Side-chain swaps in a nanobody against an acetolactate synthase regulatory domain

A helical leucine, contacted by three side chains of the starting nanobody, marked the site on the target, the acetolactate synthase 3 regulatory subunit domain protein from Robiginitomaculum sp. All structures and effects on binding described here were computed, and none was measured.

Target sequence: MNTQTLHIEFEPAEGAVLRLIGLVERRGYDVCSIHLPPSSDGSMSLDLGVMARDVGRDIGVLRRQIHRLVGVRRVLGGMDNKDKRAGGQNGEA

Starting nanobody (VHH): QVQLVETGGGLVQAGGSLRLSCAASGNPPEFKVTGWFRQAPGKQRELVAAINSTGLAAYADSVKGRFTISRDNTKGSVYLQMNSLKPEDTAVYYCAANFGPWIGGDGYYWGRGTQVTVSS

Computed backbone of the complex, before any changes:
């Protein structure tokens, strides 16, 4: 399975970074990289490299779950399963 | 009932080093993600470093290359090695951990903090 990158922008709150990482892991993804870009204009950013533990997981579900969290402004990145189904070859999507 | 306790703070000259330790007491749940935060006078508490269940670490830009977070899975302790300290690193340092499974809107334990003071 490919590593996919999520970019998450959120309101500063104590423990938010730890909560986001924990949620991703609980939803069946291995976290392969964590980056904390410099904050812009009063918000915080988190870049996560993630890899699904099981075949067929839809990162779109994960993005929506993250987006419902209080204080999350944007969740970007990853390729939905619809985009991947047509090209199930060796290599990056 | 679970308490996180930070140790290792103190006064140090610029360029010096300190090692902070974070230990849990009581019968803690399994912690999946742990981190160090700091709060300088008049500033918001900010994340310094985080470490996940597999030992993958991330750092705020301001401390990359100078600080190292690590974890002893046997003891469940988390450490912050702070090298090349600057006066700007002066703050109260807090250990925090989430437990799994995550439930509801909290699920974090915080320590009481340990003061780090870096003199110029």
């Amino acid at each position: 399975m490919n590593t996919q990158t999520l970019h998450i922008e959120f309101e500063p709150a104590e423990g938010a970074v730890l909560r986001l990482i924990g949620l991703v892991e609980r939803r069946g993804y291995d976290v392969c990289s964590i980056h904390l870009p410099p904050s812009s204009d009063g918000s915080m950013s988190l870049d996560l490299g993630v890899m699904a533990r099981d075949v067929g997981r839809d990162i779109g579900v994960l993005r929506r779950q993250i987006h419902r969290l209080v204080g999350v402004r944007r969740v970007l990145g990853g390729m939905d399963n619809k985009d991947k189904r047509a090209g199930g070859q060796n290599g990056e999507a | 009932q679970v308490q996180l306790v930070e140790t290792g703070g103190g006064l140090v000259q610029a360029g010096g080093s300190l090692r902070l330790s974070c230990a849990a007491s009581g019968n803690p749940p399994e912690f999946k993600v742990t981190g160090w935060f700091r709060q300088a006078p008049g500033k918001q508490r900010e994340l310094v470093a985080a470490i996940n269940s597999t030992g993958l670490a991330a750092y705020a830009d301001s401390v990359k290359g100078r600080f190292t977070i690590s974890r002893d899975n046997t003891k469940g302790s988390v450490y912050l090695q702070m090298n090349s300290l600057k006066p700007e690193d002066t703050a109260v340092y807090y250990c925090a951990a989430n437990f799994g499974p995550w439930i509801g809107g909290d699920g974090y334990y915080w320590g009481r903090g340990t003061q780090v003071t870096v003199s110029s």

Residues were numbered sequentially along each chain, not by an antibody scheme. The leucine, target L18, shared its helix with V17, R19, I21, G22, E25 and R26. Loop residues E14 and G15 preceded the helix, and a strand from V31 to I34 ran beside it, leading to L36. Binder V33, F37 and Y108 met L18, while binder R45 formed a salt bridge with target E14. Each trial was compared with the baseline, the best design up to that point.

Trial 1. Applied to this binder, S53T/D106P was predicted to be strongly detrimental to binding. Binder S53, in CDR2, had grazed target E25, and D106, in CDR3, had made no lasting contact. The variant could not be placed reliably on the target, and the paired swaps left the cause unresolved. The baseline was retained.

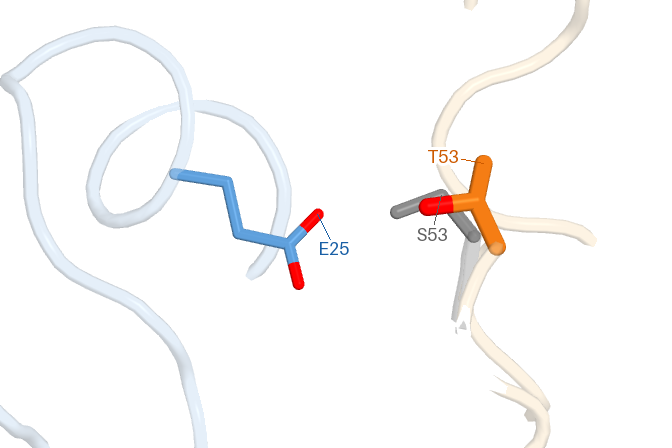
S53T is shown near target E25, with the old side chain in gray, the new one in orange and target residues in blue. Only one of the repeated predictions is pictured each time, with dashes for its possible hydrogen bonds; some don't hold up in repeat predictions, and the text doesn't count them.

Trial 2. Our calculations indicated that A58Y/P101G disfavored complex formation. Binder A58, in CDR2, had rested on target I34, and P101, in CDR3, had brushed R26. No dependable arrangement emerged for the variant. Tyrosine may have crowded the strand, or glycine may have loosened CDR3, and neither swap was kept.

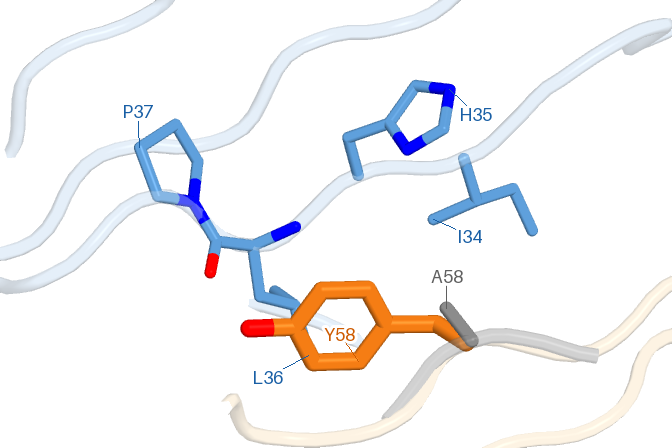
A58Y is shown with target I34, H35, L36 and P37, the variant overlaid on the earlier design's pose.

Trial 3. Here T54N lowered predicted binding and was discarded. Binder T54, in CDR2, had no persistent contact with the target, yet the variant's position became uncertain. The contacts did not explain the loss.

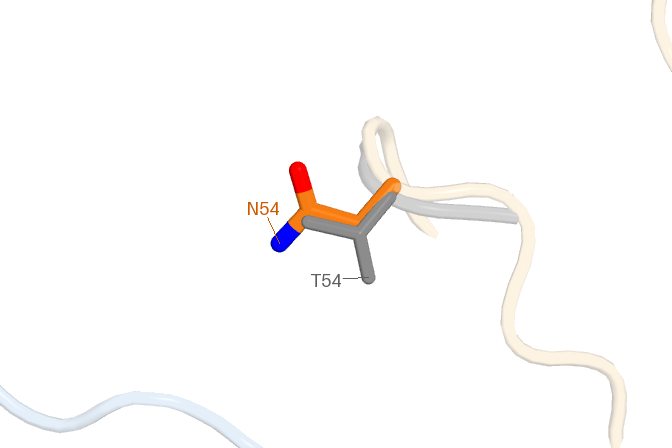
T54N is shown overlaid on the earlier design's pose, with no target residue near enough to draw.

Trial 4. For D106P alone, the computed call was that binding went down, so the swap was dropped. No stable contact had involved binder D106, and the variant docked without confidence. Proline removes a charge and restricts the backbone, either of which could have altered CDR3. The loss was smaller than in trial 1, suggesting that S53T had added to it there.

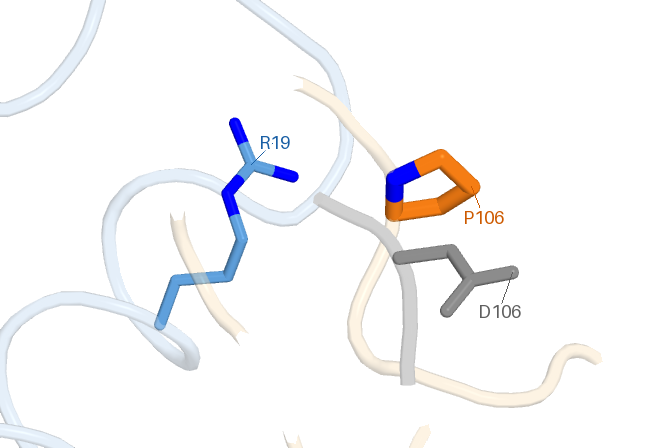
D106P is shown near target R19.

Trial 5. In simulations, the N52S variant bound about as favorably as the baseline, which stayed in place. Binder N52, in CDR2, had hydrogen-bonded to target E25, whereas the shorter serine only skimmed I21 and E25. That bond apparently contributed little net benefit, as can happen when water competes for polar groups.

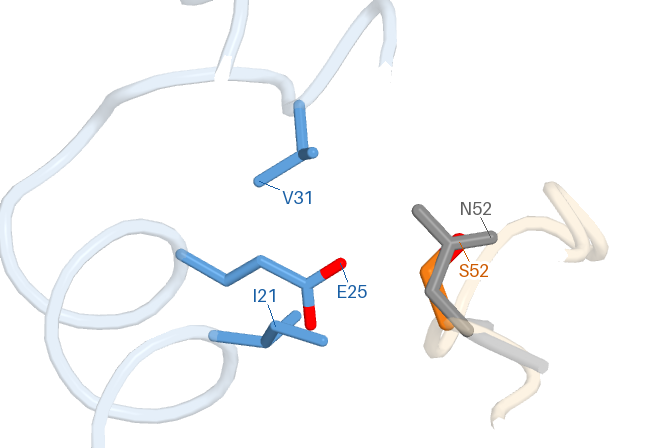
N52S is shown with target I21, E25 and V31.

Trial 6. Carrying S53N, the binder was expected to attach much less firmly, and the swap was rejected. The light contact between binder S53 and target E25 gave way to a poorly defined complex. Together with trial 1, this suggested that the position tolerated little beyond serine's small hydroxyl side chain.

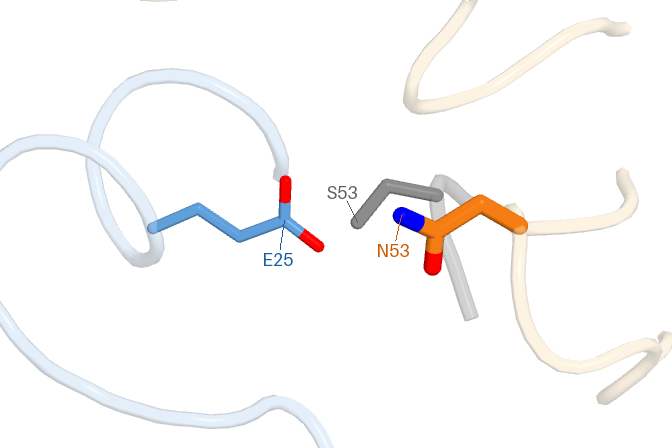
S53N is shown beside target E25.

Trial 7. G105Y was predicted to be neutral for binding and was not adopted. Neither glycine nor tyrosine at this CDR3 position engaged the target consistently, so the added ring probably had no surface to cover.

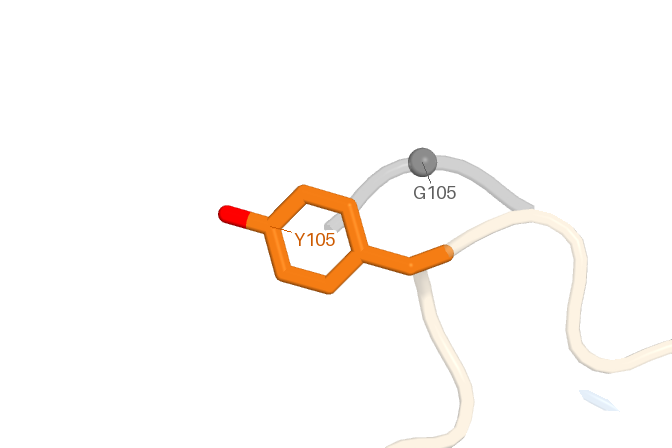
G105Y is shown, with no target residue within drawing range.

Trial 8. Calculations indicated that A50W strongly disfavored complex formation. Binder A50, in CDR2, had only just reached target L18, and the tryptophan variant found no reliable placement. The neighboring target surface was hydrophobic, but the indole was probably too large for the space. Alanine remained in the baseline.

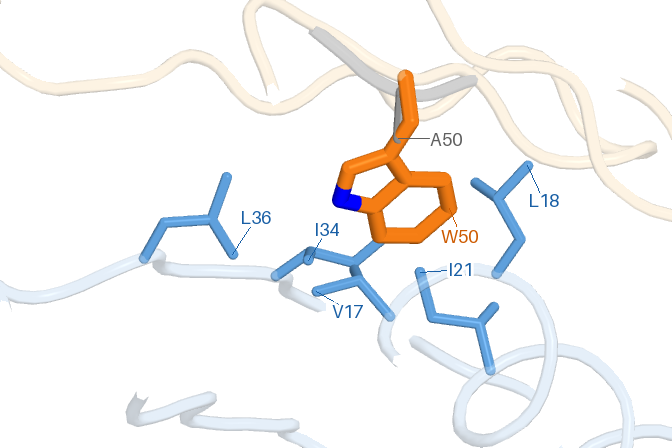
A50W is shown with target V17, L18, I21, I34 and L36, the variant overlaid on the earlier design's pose.

Trial 9. A50P/A96V raised predicted binding, and the pair entered the baseline. Both binder alanines had made only marginal contact with target L18. Afterward, P50 lay against target I21, and V96, at the base of CDR3, pressed on L18. Modest nonpolar additions seemed to fill gaps along the helix, although their separate contributions were unknown.

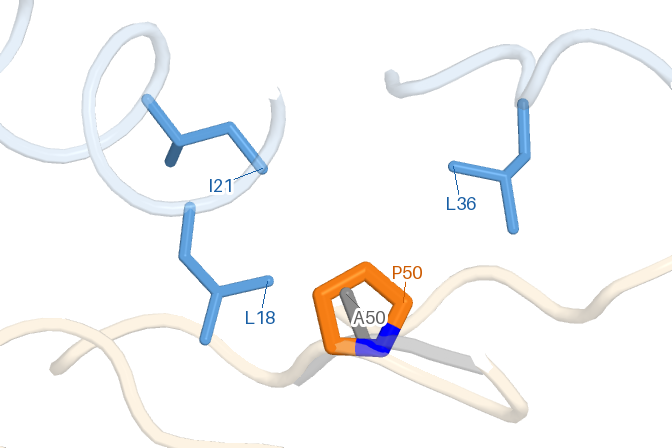
A50P is shown with target L18, I21 and L36.

Trial 10. The computed call for N98Y was that binding went sharply up. Binder N98, in CDR3, had lacked a regular partner, whereas tyrosine covered target L18, R19 and G22. Glycine has no side chain, so G22 plausibly left room for the ring to lie against the helix. Binder P50 also gained contact with target L36, and P101 with R26, while Y108 stopped packing against R19. The swap was carried forward.

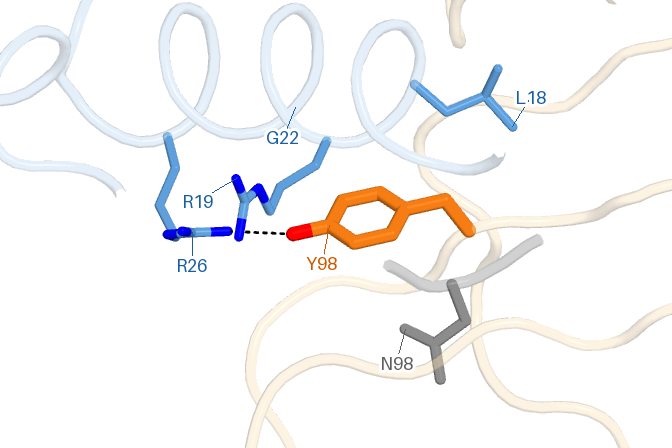
N98Y is shown with target L18, R19, G22 and R26.

Trial 11. The modelled V33A variant bound less favorably than the baseline. Binder V33, in CDR1, had spanned target L18 and I21, but alanine reached only L18. Binder F37 also lost its L18 contact. A new hydrogen bond from binder S53 to target E25 apparently failed to offset the reduced packing, and valine was retained.

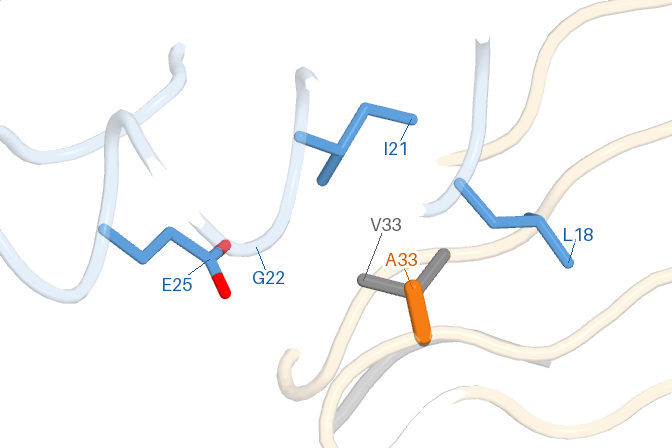
V33A is shown with target L18, I21, G22 and E25.

Trial 12. With L56V, the binder was expected to attach more firmly, and this variant became the baseline. Binder L56, in CDR2, had lain along target V31, C32, S33 and I34. Valine kept the last three contacts, while binder N52 gained a hydrogen bond to the backbone of V31. The shorter side chain may have let CDR2 settle closer to the strand.

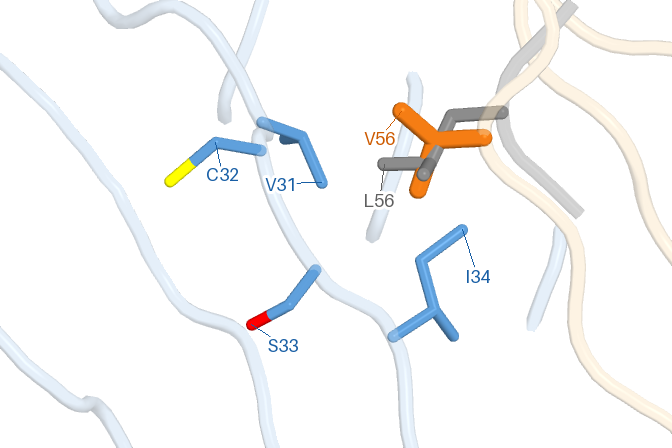
L56V is shown along target V31, C32, S33 and I34.

Trial 13. P50A/Y108V was predicted to be highly detrimental to binding. Reverting binder P50 removed its contacts with target I21 and L36. In CDR3, V108 touched target G15 and R19 but lacked the hydrogen bond that Y108 had made to the G15 backbone. The bond from binder N52 to target V31 also disappeared. The loss could not be divided between the swaps, and both were discarded.

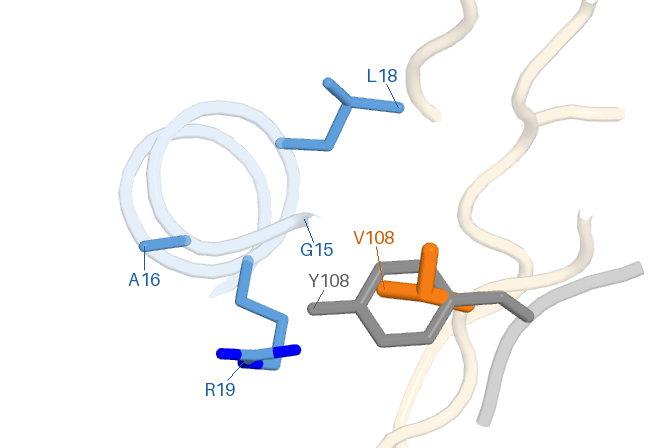
Y108V is shown with target G15, A16, L18 and R19.

Trial 14. Our calculations indicated that P50E/A58V heavily disfavored complex formation, leaving the baseline unchanged. Binder P50 had contacted target I21 and L36, and A58 had by then been touching both I34 and L36. The variant's docking was too uncertain to assign contacts. Burying a carboxylate among these nonpolar residues would be costly, although crowding by valine could also have contributed.

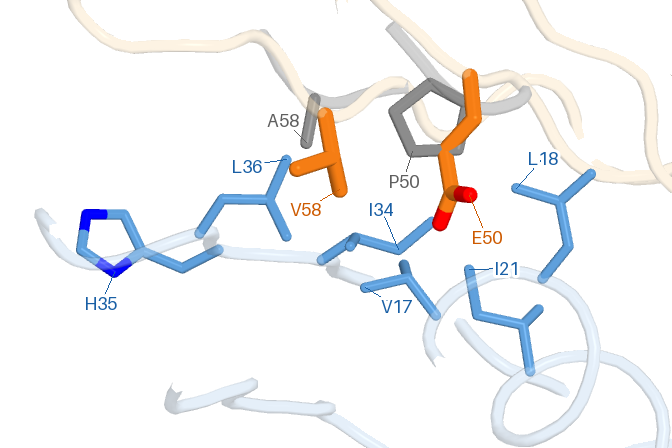
P50E/A58V is shown with target V17, L18, I21, I34, H35 and L36, the variant overlaid on the earlier design's pose.

Trial 15. Here Y98L lowered predicted binding, so tyrosine stayed. Binder L98 preserved the contacts with target L18 and R19 but did not extend to G22. As with the original asparagine, the result suggested that the reach and flat face of the ring mattered.

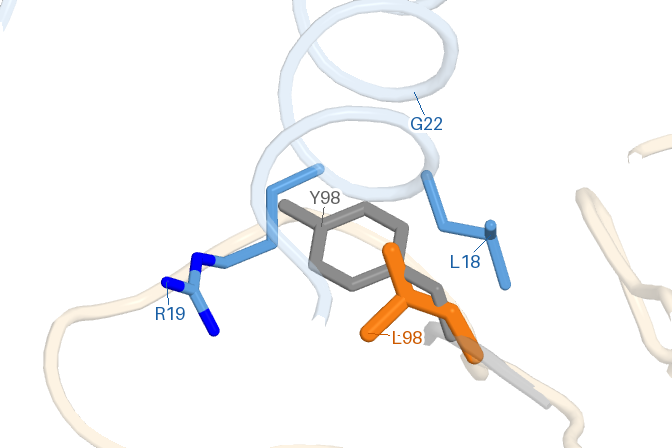
Y98L is shown with target L18, R19 and G22.

Trial 16. For N52S/A58G, the computed call was that binding went up, and both swaps were kept. Binder S52 gave up the hydrogen bonds to target E25 and V31, and G58 retained only a faint contact with I34. In exchange, binder S53 hydrogen-bonded to E25 through both backbone and side chain, and V56 reached V31. Smaller residues may have allowed CDR2 to reseat. N52S had been neutral on the starting design and A58G was never tested alone, so the gain belonged to the pair.

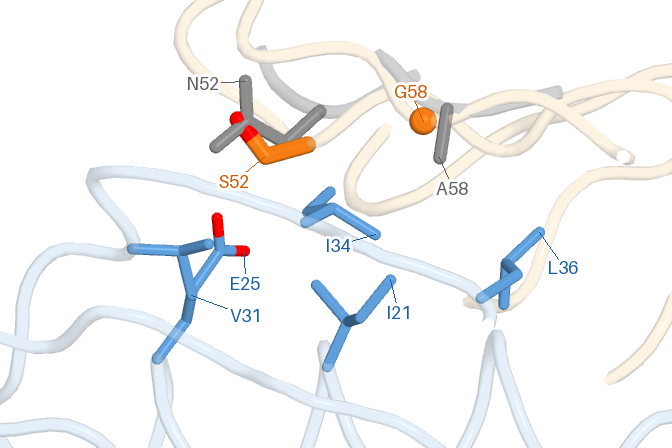
N52S/A58G is shown with target I21, E25, V31, I34 and L36.

The best design carried A50P/N52S/L56V/A58G/A96V/N98Y. It was predicted to bind far better than the starting nanobody, and its interface was modelled with confidence.

Final nanobody: QVQLVETGGGLVQAGGSLRLSCAASGNPPEFKVTGWFRQAPGKQRELVAPISSTGVAGYADSVKGRFTISRDNTKGSVYLQMNSLKPEDTAVYYCVAYFGPWIGGDGYYWGRGTQVTVSS

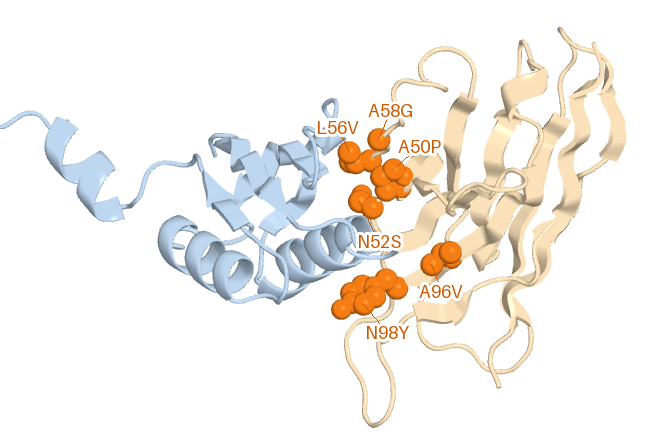
The whole final complex is shown with the target in pale blue, the binder in pale orange and side chains that differ from the start as orange spheres.

Overall, the predictions favored close nonpolar coverage of target L18 and I21. Binder V33, P50 and V96 supplied compact side chains there, and an aromatic ring at position 98 extended across L18, R19 and G22. Along the target strand, valine was preferred to leucine at binder position 56, and the small pair S52/G58 accompanied hydrogen bonding from S53 to target E25. Binder Y108 held the backbone of target G15. Framework residues F37, L47 and W110 and the R45 salt bridge to target E14 completed the interface, but were never varied.

The predictions argued against tryptophan at binder position 50, asparagine at 53 or 54, proline at 106, and trimming V33 or Y98. Charge at 50, larger side chains at 58 and removal of the Y108 ring also appeared unfavorable, though each was tested only alongside another swap.